# A minibinder against a Streptomyces thioesterase

The binder covers a surface of a Streptomyces thioesterase family protein where a helix lies beside a β-strand, with mixed nonpolar and polar side chains and loops at the margin. The binder has 63 residues and presents its own sheet and adjoining loops to this surface.

Target sequence: MTEPLPLLRQQVRPEWIDYNGHMSEAFYVLVFGYATDAMMIETGLHAGYRESTGCSLYTVEAHVRYLNDVPEGAHLAVRTRLLGADAKKARFTHEMYVVEDAEAAPAPDAAPVATTELLALHVDQNAGRSAPFPDEIRARLTGLVEDAPAWAGRSIAAVGG

Starting binder: SEEEDEKLIDFVKKLLENMGFEVLMAMVAEPGIVLAYARDKDTKDRYIVLYNSKFGYLTIVKM

Here is the predicted structure of the unmutated complex.
Amino acid sequence: MTEPLPLLRQQVRPEWIDYNGHMSEAFYVLVFGYATDAMMIETGLHAGYRESTGCSLYTVEAHVRYLNDVPEGAHLAVRTRLLGADAKKARFTHEMYVVEDAEAAPAPDAAPVATTELLALHVDQNAGRSAPFPDEIRARLTGLVEDAPAWAGRSIAAVGG
Amino acid sequence: SEEEDEKLIDFVKKLLENMGFEVLMAMVAEPGIVLAYARDKDTKDRYIVLYNSKFGYLTIVKM
């Protein structure tokens, strides 16, 4: 029985708010980064793993959609899904939701305010090249894989046509 | 500290420049984490960059 990845929770900080009164794009990426950190911890790719092996993840490709504004003080919940893993790569998504308080979960029919899909490569940082995941970590990643959300795999749409 | 933050920012700037980016702005979002805006020198595409020094994890997201 595989336990799902926990929601990453974050309250929007005042310094993340732009002159329009909304969270700027860079801080969406920061919060998604916190969710990636949480996933890495849960799958054994934590700081101690990097210290002992010299290995970590590097993002090869990332696609972010900014679907709605996020107001000052909002409570955020981020859902992370593993979509696949092979010997050296992991594909995963994040969905960011505005929720009612620090403990609330998104309603079943809630729409995310932003999404990201990432392809990451396992890298030996000392050797400067890709390296296979250890079997245990690959098994943890593979065991967490679930069906992709409908929006995953889309290319960036061209503006104006 | 401010000195540690400046060293981390300089490290990330050098890393991104070696990868072919021009760093437009960078800040320490919290201890050990750098958030930056960068531009590919060839394509002029803009990116948001996150570096987490605890994990050595670099995320580059096309704007």

Nothing here is measured: the structures and the effects of each change all come from computational prediction. Each mutant is made from, and compared with, the best design so far, called the reference.

## 1. L58I

L58I ranks higher than the starting design and becomes the reference. Leu58, in the binder's fourth strand, makes a backbone hydrogen bond with target Thr59, whereas isoleucine lies against target Tyr58. Next door, binder Tyr57 trades its contacts with target Leu57 and Thr59 for hydrogen bonds to target Asp37 and the Gly33 backbone. Either the packing or this rearrangement could account for the gain.

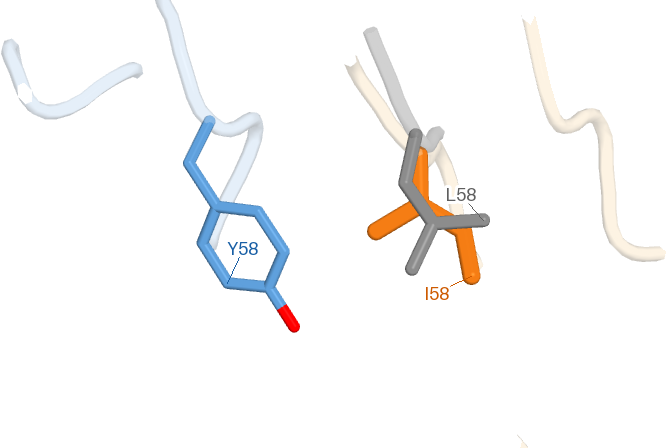
L58I beside target Tyr58, with the old side chain gray, the new one orange and the target blue. Only one of the repeated predictions is pictured each time, with dashes for its possible hydrogen bonds; the text goes by what most predictions agree on, which may be fewer bonds.

## 2. V61G

With V61G, the modelled interaction gets weaker. Binder Val61, further along that strand, rests on target Val29 and Val64, while glycine only grazes target Ala62. The likely cost is an uncovered hydrophobic patch, although glycine also makes strands more flexible.

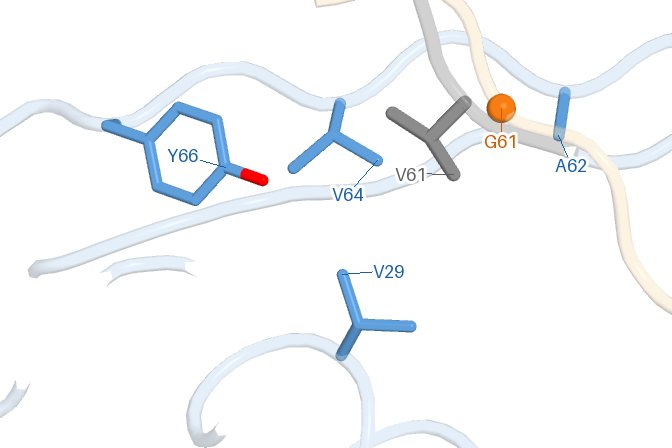
V61G with target Val29, Ala62, Val64 and Tyr66.

## 3. L35V

L35V is a poorer predicted binder. From the binder's second strand, Leu35 reaches Ala26, Phe27 and Leu30 on the target helix. The shorter valine loses the Phe27 ring, which suggests that reach matters here.

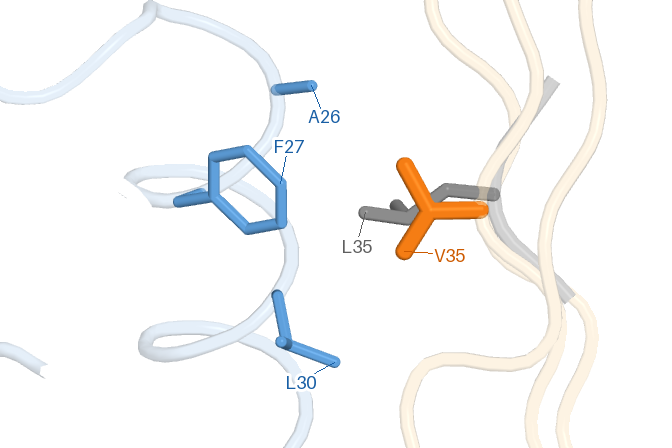
L35V facing target Ala26, Phe27 and Leu30.

## 4. K54M + F55K

Predicted affinity is far lower for K54M + F55K. Binder loop position 54 hardly meets the target with either side chain, but Phe55 nestles among target Asp37, Met40, Ile41 and Ala47. Lysine there gains a salt bridge to Asp37 and loses Met40, while binder Tyr57 lets go of Asp37. A charge probably suits this largely nonpolar site badly, though the two changes are not separated.

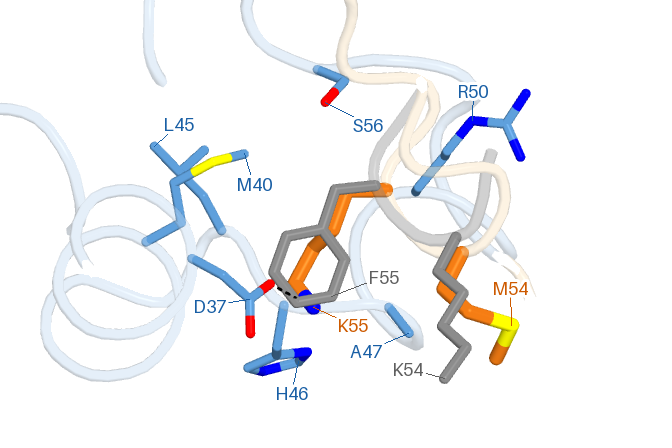
K54M + F55K with target Asp37, Met40, Ala47 and Arg50.

## 5. F55L + V61R

F55L + V61R ranks far lower. Binder Leu55 keeps most of the phenylalanine's contacts, exchanging target Ile41 for His46. Binder Arg61 forms a salt bridge with target Glu25 and a hydrogen bond with target Tyr66, but leaves target Val29. Binder Tyr57 also loses its hydrogen bonds to the helix. I suspect the arginine, a long charged residue on a hydrophobic patch, but this pair alone cannot settle it.

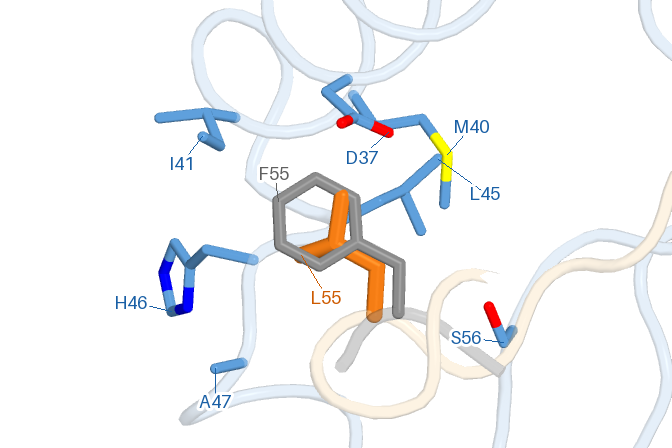
F55L among target Asp37, Met40, Ile41 and His46.

## 6. F55L + M63R

F55L + M63R is predicted to bind more tightly, and both changes enter the reference. Binder Leu55 makes the same contacts as in the previous mutant, which strengthens the case against Arg61. At the binder's C-terminus, Met63 only brushes target Glu25, whereas arginine forms a salt bridge with it. Either change, or both, may contribute.

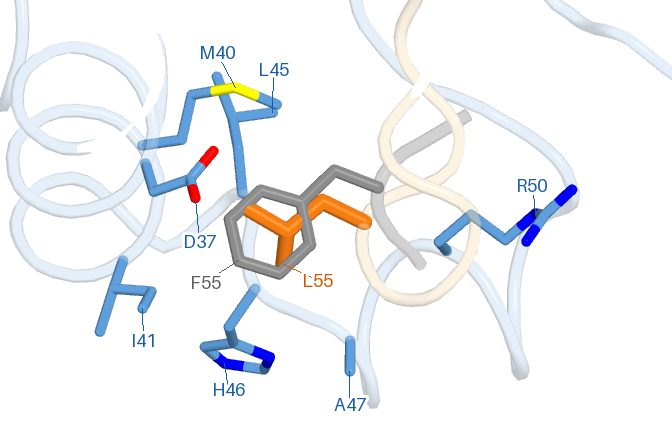
F55L with target Asp37, Met40, His46 and Ala47.

## 7. L55G

L55G makes a far poorer predicted binder. Binder Leu55 sits against target Asp37, Met40, His46 and Ala47. With glycine, the binder cannot be placed reliably, so there are no new contacts to interpret. The leucine probably anchors this loop.

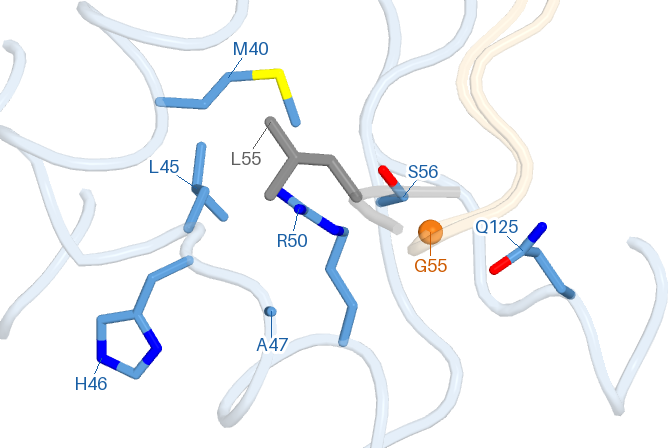
L55G with target Met40, His46, Ala47 and Ser56.

## 8. A29P + Y37F

A29P + Y37F ranks about level with the reference and is not kept. Proline in the binder loop touches target Leu30, as alanine does. In the binder's second strand, Phe37 meets target Ala26 just as tyrosine does, so the hydroxyl appears dispensable.

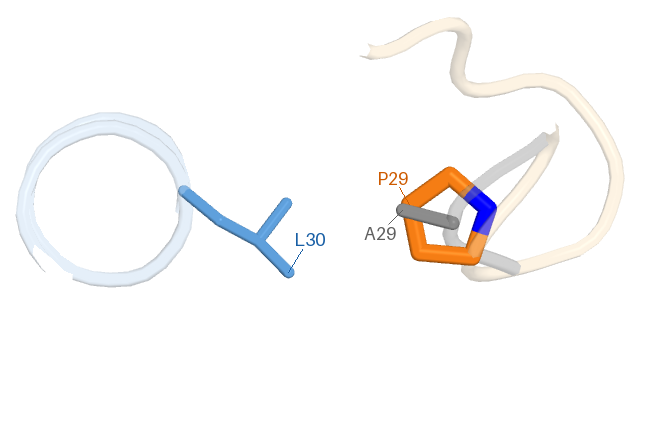
A29P next to target Leu30.

## 9. T59M

T59M leaves predicted affinity essentially unchanged, and the reference stands. Binder Thr59, in the fourth strand, hydrogen-bonds to the target's own Thr59. Methionine instead reaches target Phe32 and Leu118, while binder Tyr57 loses its bonds to target Gly33 and Asp37. The new nonpolar packing may simply offset the lost polar contacts.

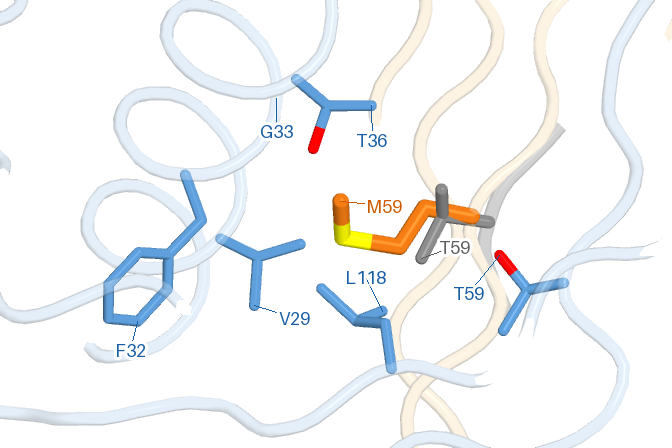
T59M with target Phe32, Thr59 and Leu118.

## 10. A29P + Y57S

The modelled interaction gets stronger with A29P + Y57S, which becomes the reference. Binder Pro29 retains the contact with target Leu30. Binder Ser57 gives up the tyrosine's contacts with target Gly33, Thr36 and Leu57, but still hydrogen-bonds to Asp37 and touches Met40, and adds a backbone bond to target Ser56. Binder Leu50 and Leu55 gain packing against the helix, while binder Thr59 loses its hold on target Thr59.

Since proline brings no evident gain in mutant 8, serine is the likelier cause, perhaps by letting its neighbours settle closer. It is not tested alone, however.

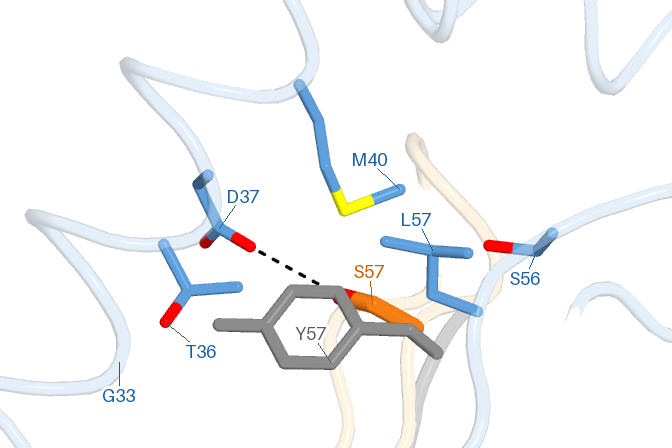
Y57S with target Gly33, Thr36, Asp37, Met40 and Ser56.

## 11. L55R

L55R is predicted to bind more weakly. Arginine keeps much of the leucine's packing and forms a salt bridge with target Asp37, but it loses target Ala47, and binder Ser57 no longer bonds to Asp37. As with lysine, pairing with that carboxylate seems to come at the expense of an existing hydrogen bond.

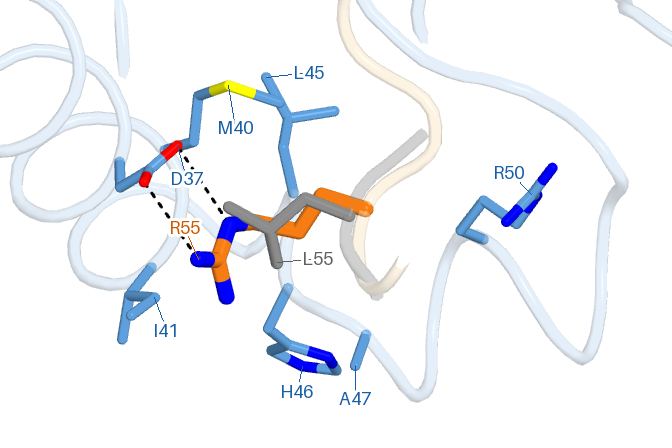
L55R among target Asp37, Met40, Ile41, His46 and Ala47.

## 12. V61F

For V61F, predicted affinity is much lower. The ring keeps the valine's contacts with target Val29 and Val64 and adds target Ala62, Thr116 and Leu118, so the contacts alone do not explain the drop. Taken with glycine and arginine, it suggests a site that fits a compact hydrophobic residue.

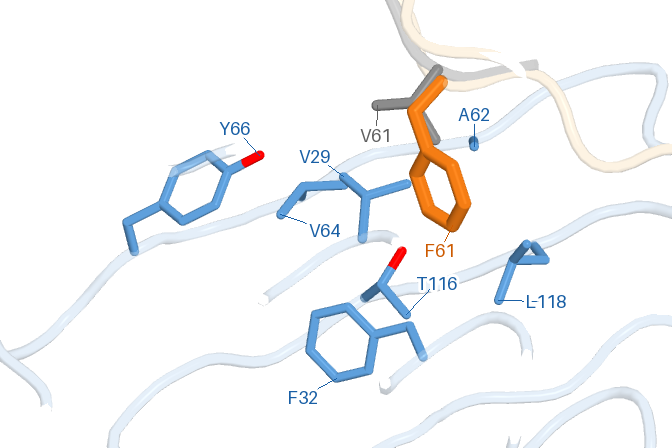
V61F with target Val29, Ala62, Val64, Thr116 and Leu118.

## 13. E30Q

E30Q ranks about the same, so glutamate stays. Both side chains hydrogen-bond from the binder loop to target Tyr34, and glutamine also leans on that residue. The negative charge appears unnecessary.

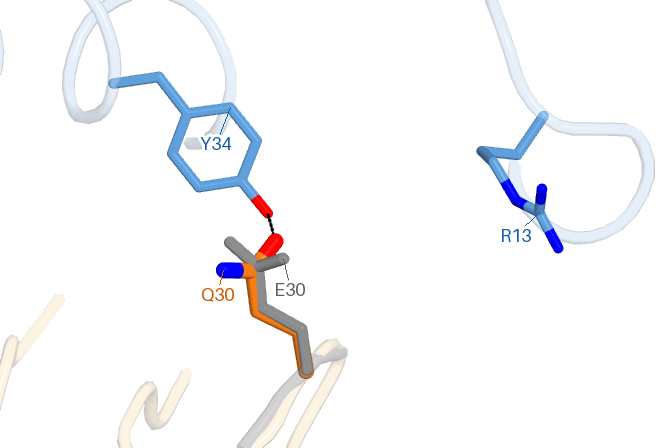
E30Q with target Arg13 and Tyr34.

## 14. I60L

I60L makes no appreciable difference to the modelled interaction and is set aside. Although it lies in the binder's fourth strand, position 60 only skims target Thr59 and Ala62 with either isomer, which probably explains the tolerance.

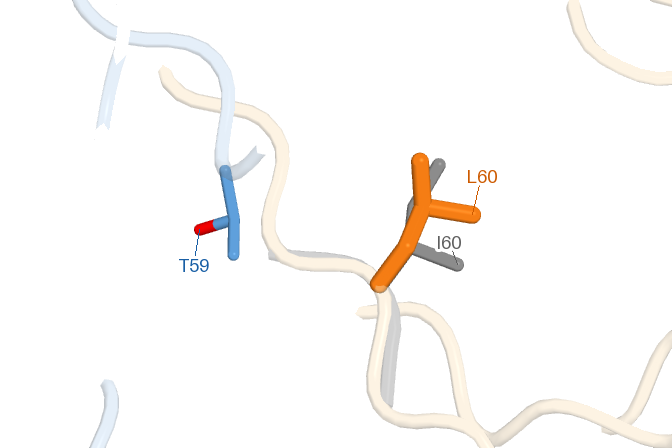
I60L near target Thr59.

## 15. L35A + S57I

L35A + S57I is predicted to bind far more weakly. Binder Ala35 loses target Ala26 and Phe27 and finds no stable replacement. Binder Ile57 lies against target Met40 and Leu57 but cannot make serine's hydrogen bond to Asp37. Binder Glu30 also loses its bond to target Tyr34. The truncation echoes L35V, but either change could carry part of the loss.

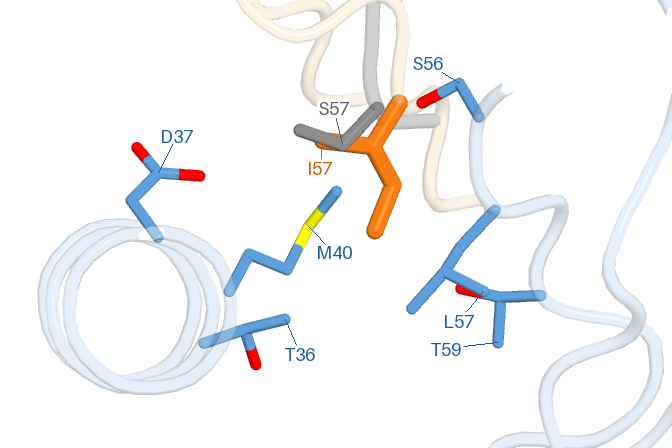
S57I with target Asp37, Met40, Ser56 and Leu57.

## 16. S57D + I58F

S57D + I58F is about as good a predicted binder as the reference, which is retained. Binder Phe58, like isoleucine here, rests on target Tyr58 and pairs through its backbone with target Leu57 and Thr59. Binder Asp57 replaces the hydrogen bond to target Asp37 with a close approach of like charges, and picks up target Leu57. I would expect repulsion to cost something, and the contacts do not establish what compensates.

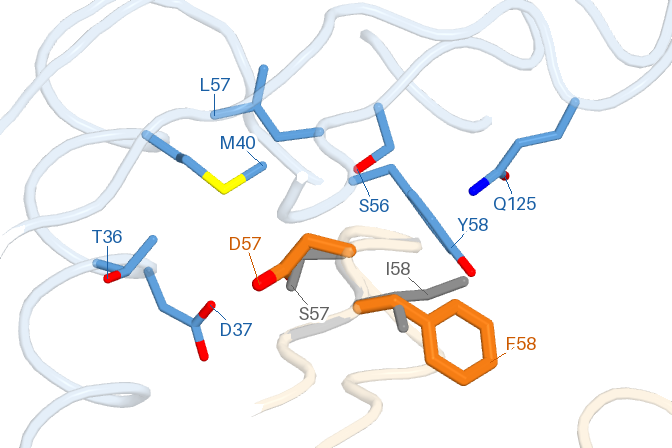
S57D + I58F with target Asp37, Met40, Leu57 and Tyr58.

## 17. T59M

T59M, now on the Ser57 background, again ranks about level and is not adopted. Here binder Thr59 has little contact to lose, and methionine reaches target Gly33, Thr36 and Leu118. Lost hydrogen bonds are therefore unlikely to be the whole explanation for mutant 9. Extra packing at this position seems to be worth little.

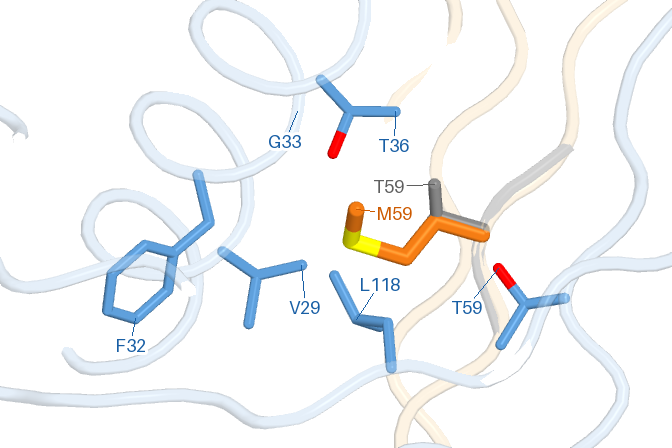
T59M with target Gly33, Thr36 and Leu118.

## 18. Y51F

Predicted affinity holds steady with Y51F, and the reference keeps tyrosine. Tyr51, in the binder's third strand, makes only glancing contact with target Arg50, and phenylalanine makes no consistent contact. The position looks peripheral.

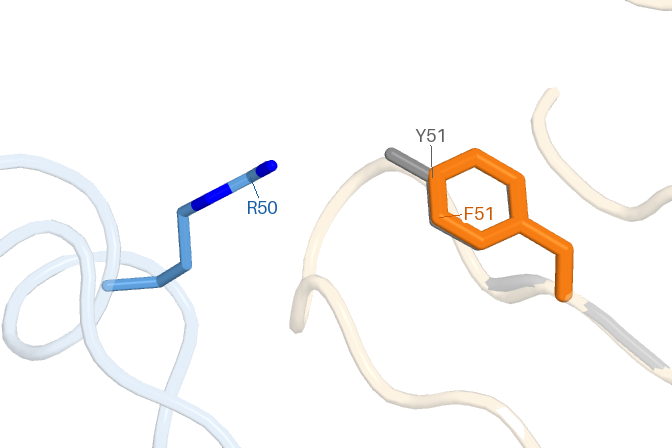
Y51F near target Arg50.

## 19. L55F

L55F, which restores the starting residue, ranks lower. Phenylalanine touches the same target residues as leucine, but binder Gly56 and Ser57 lose their backbone bonds to target Ser56, and Ser57 loses its bond to target Asp37. The larger ring may displace the adjoining backbone. This single change shows that leucine is favored, at least on this background.

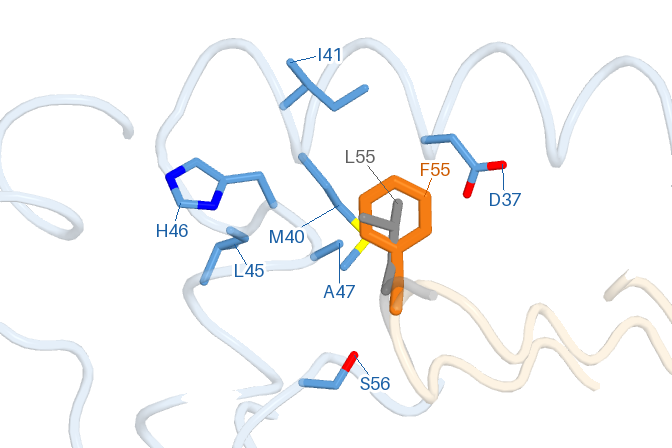
L55F with target Asp37, Met40, Ile41 and Ser56.

## The final design and what the target wants

The best design is mutant 10, which carries A29P + F55L + Y57S + I58 in place of leucine + M63R. It ranks far higher than the start, and its interface is predicted with confidence.

Final binder: SEEEDEKLIDFVKKLLENMGFEVLMAMVPEPGIVLAYARDKDTKDRYIVLYNSKLGSITIVKR

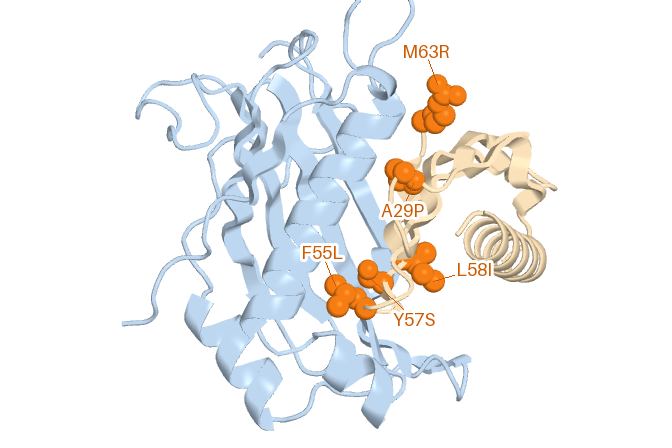
The final complex, with the target pale blue, the binder pale orange and side chains that differ from the start as orange spheres.

The predictions favor hydrophobic side chains of well-matched size at three binder positions. Leu55 fits beside target Met40, Ile41 and Ala47, Val61 covers target Val29 and Val64, and Leu35 is long enough to reach target Phe27.

Around these, the favored binder pairs its fourth strand with target Leu57 and Thr59, with binder Ile58 against target Tyr58. A small polar Ser57 facing target Asp37 and a terminal Arg63 facing target Glu25 both belong to higher-ranking designs, although neither effect is isolated. Binder positions 29, 30, 37, 51, 59 and 60 appear tolerant of the changes tried.

The predictions argue against shortening binder residue 35, and against glycine, aromatic rings or long positive side chains at 55 and 61, even where those offer extra packing or a salt bridge.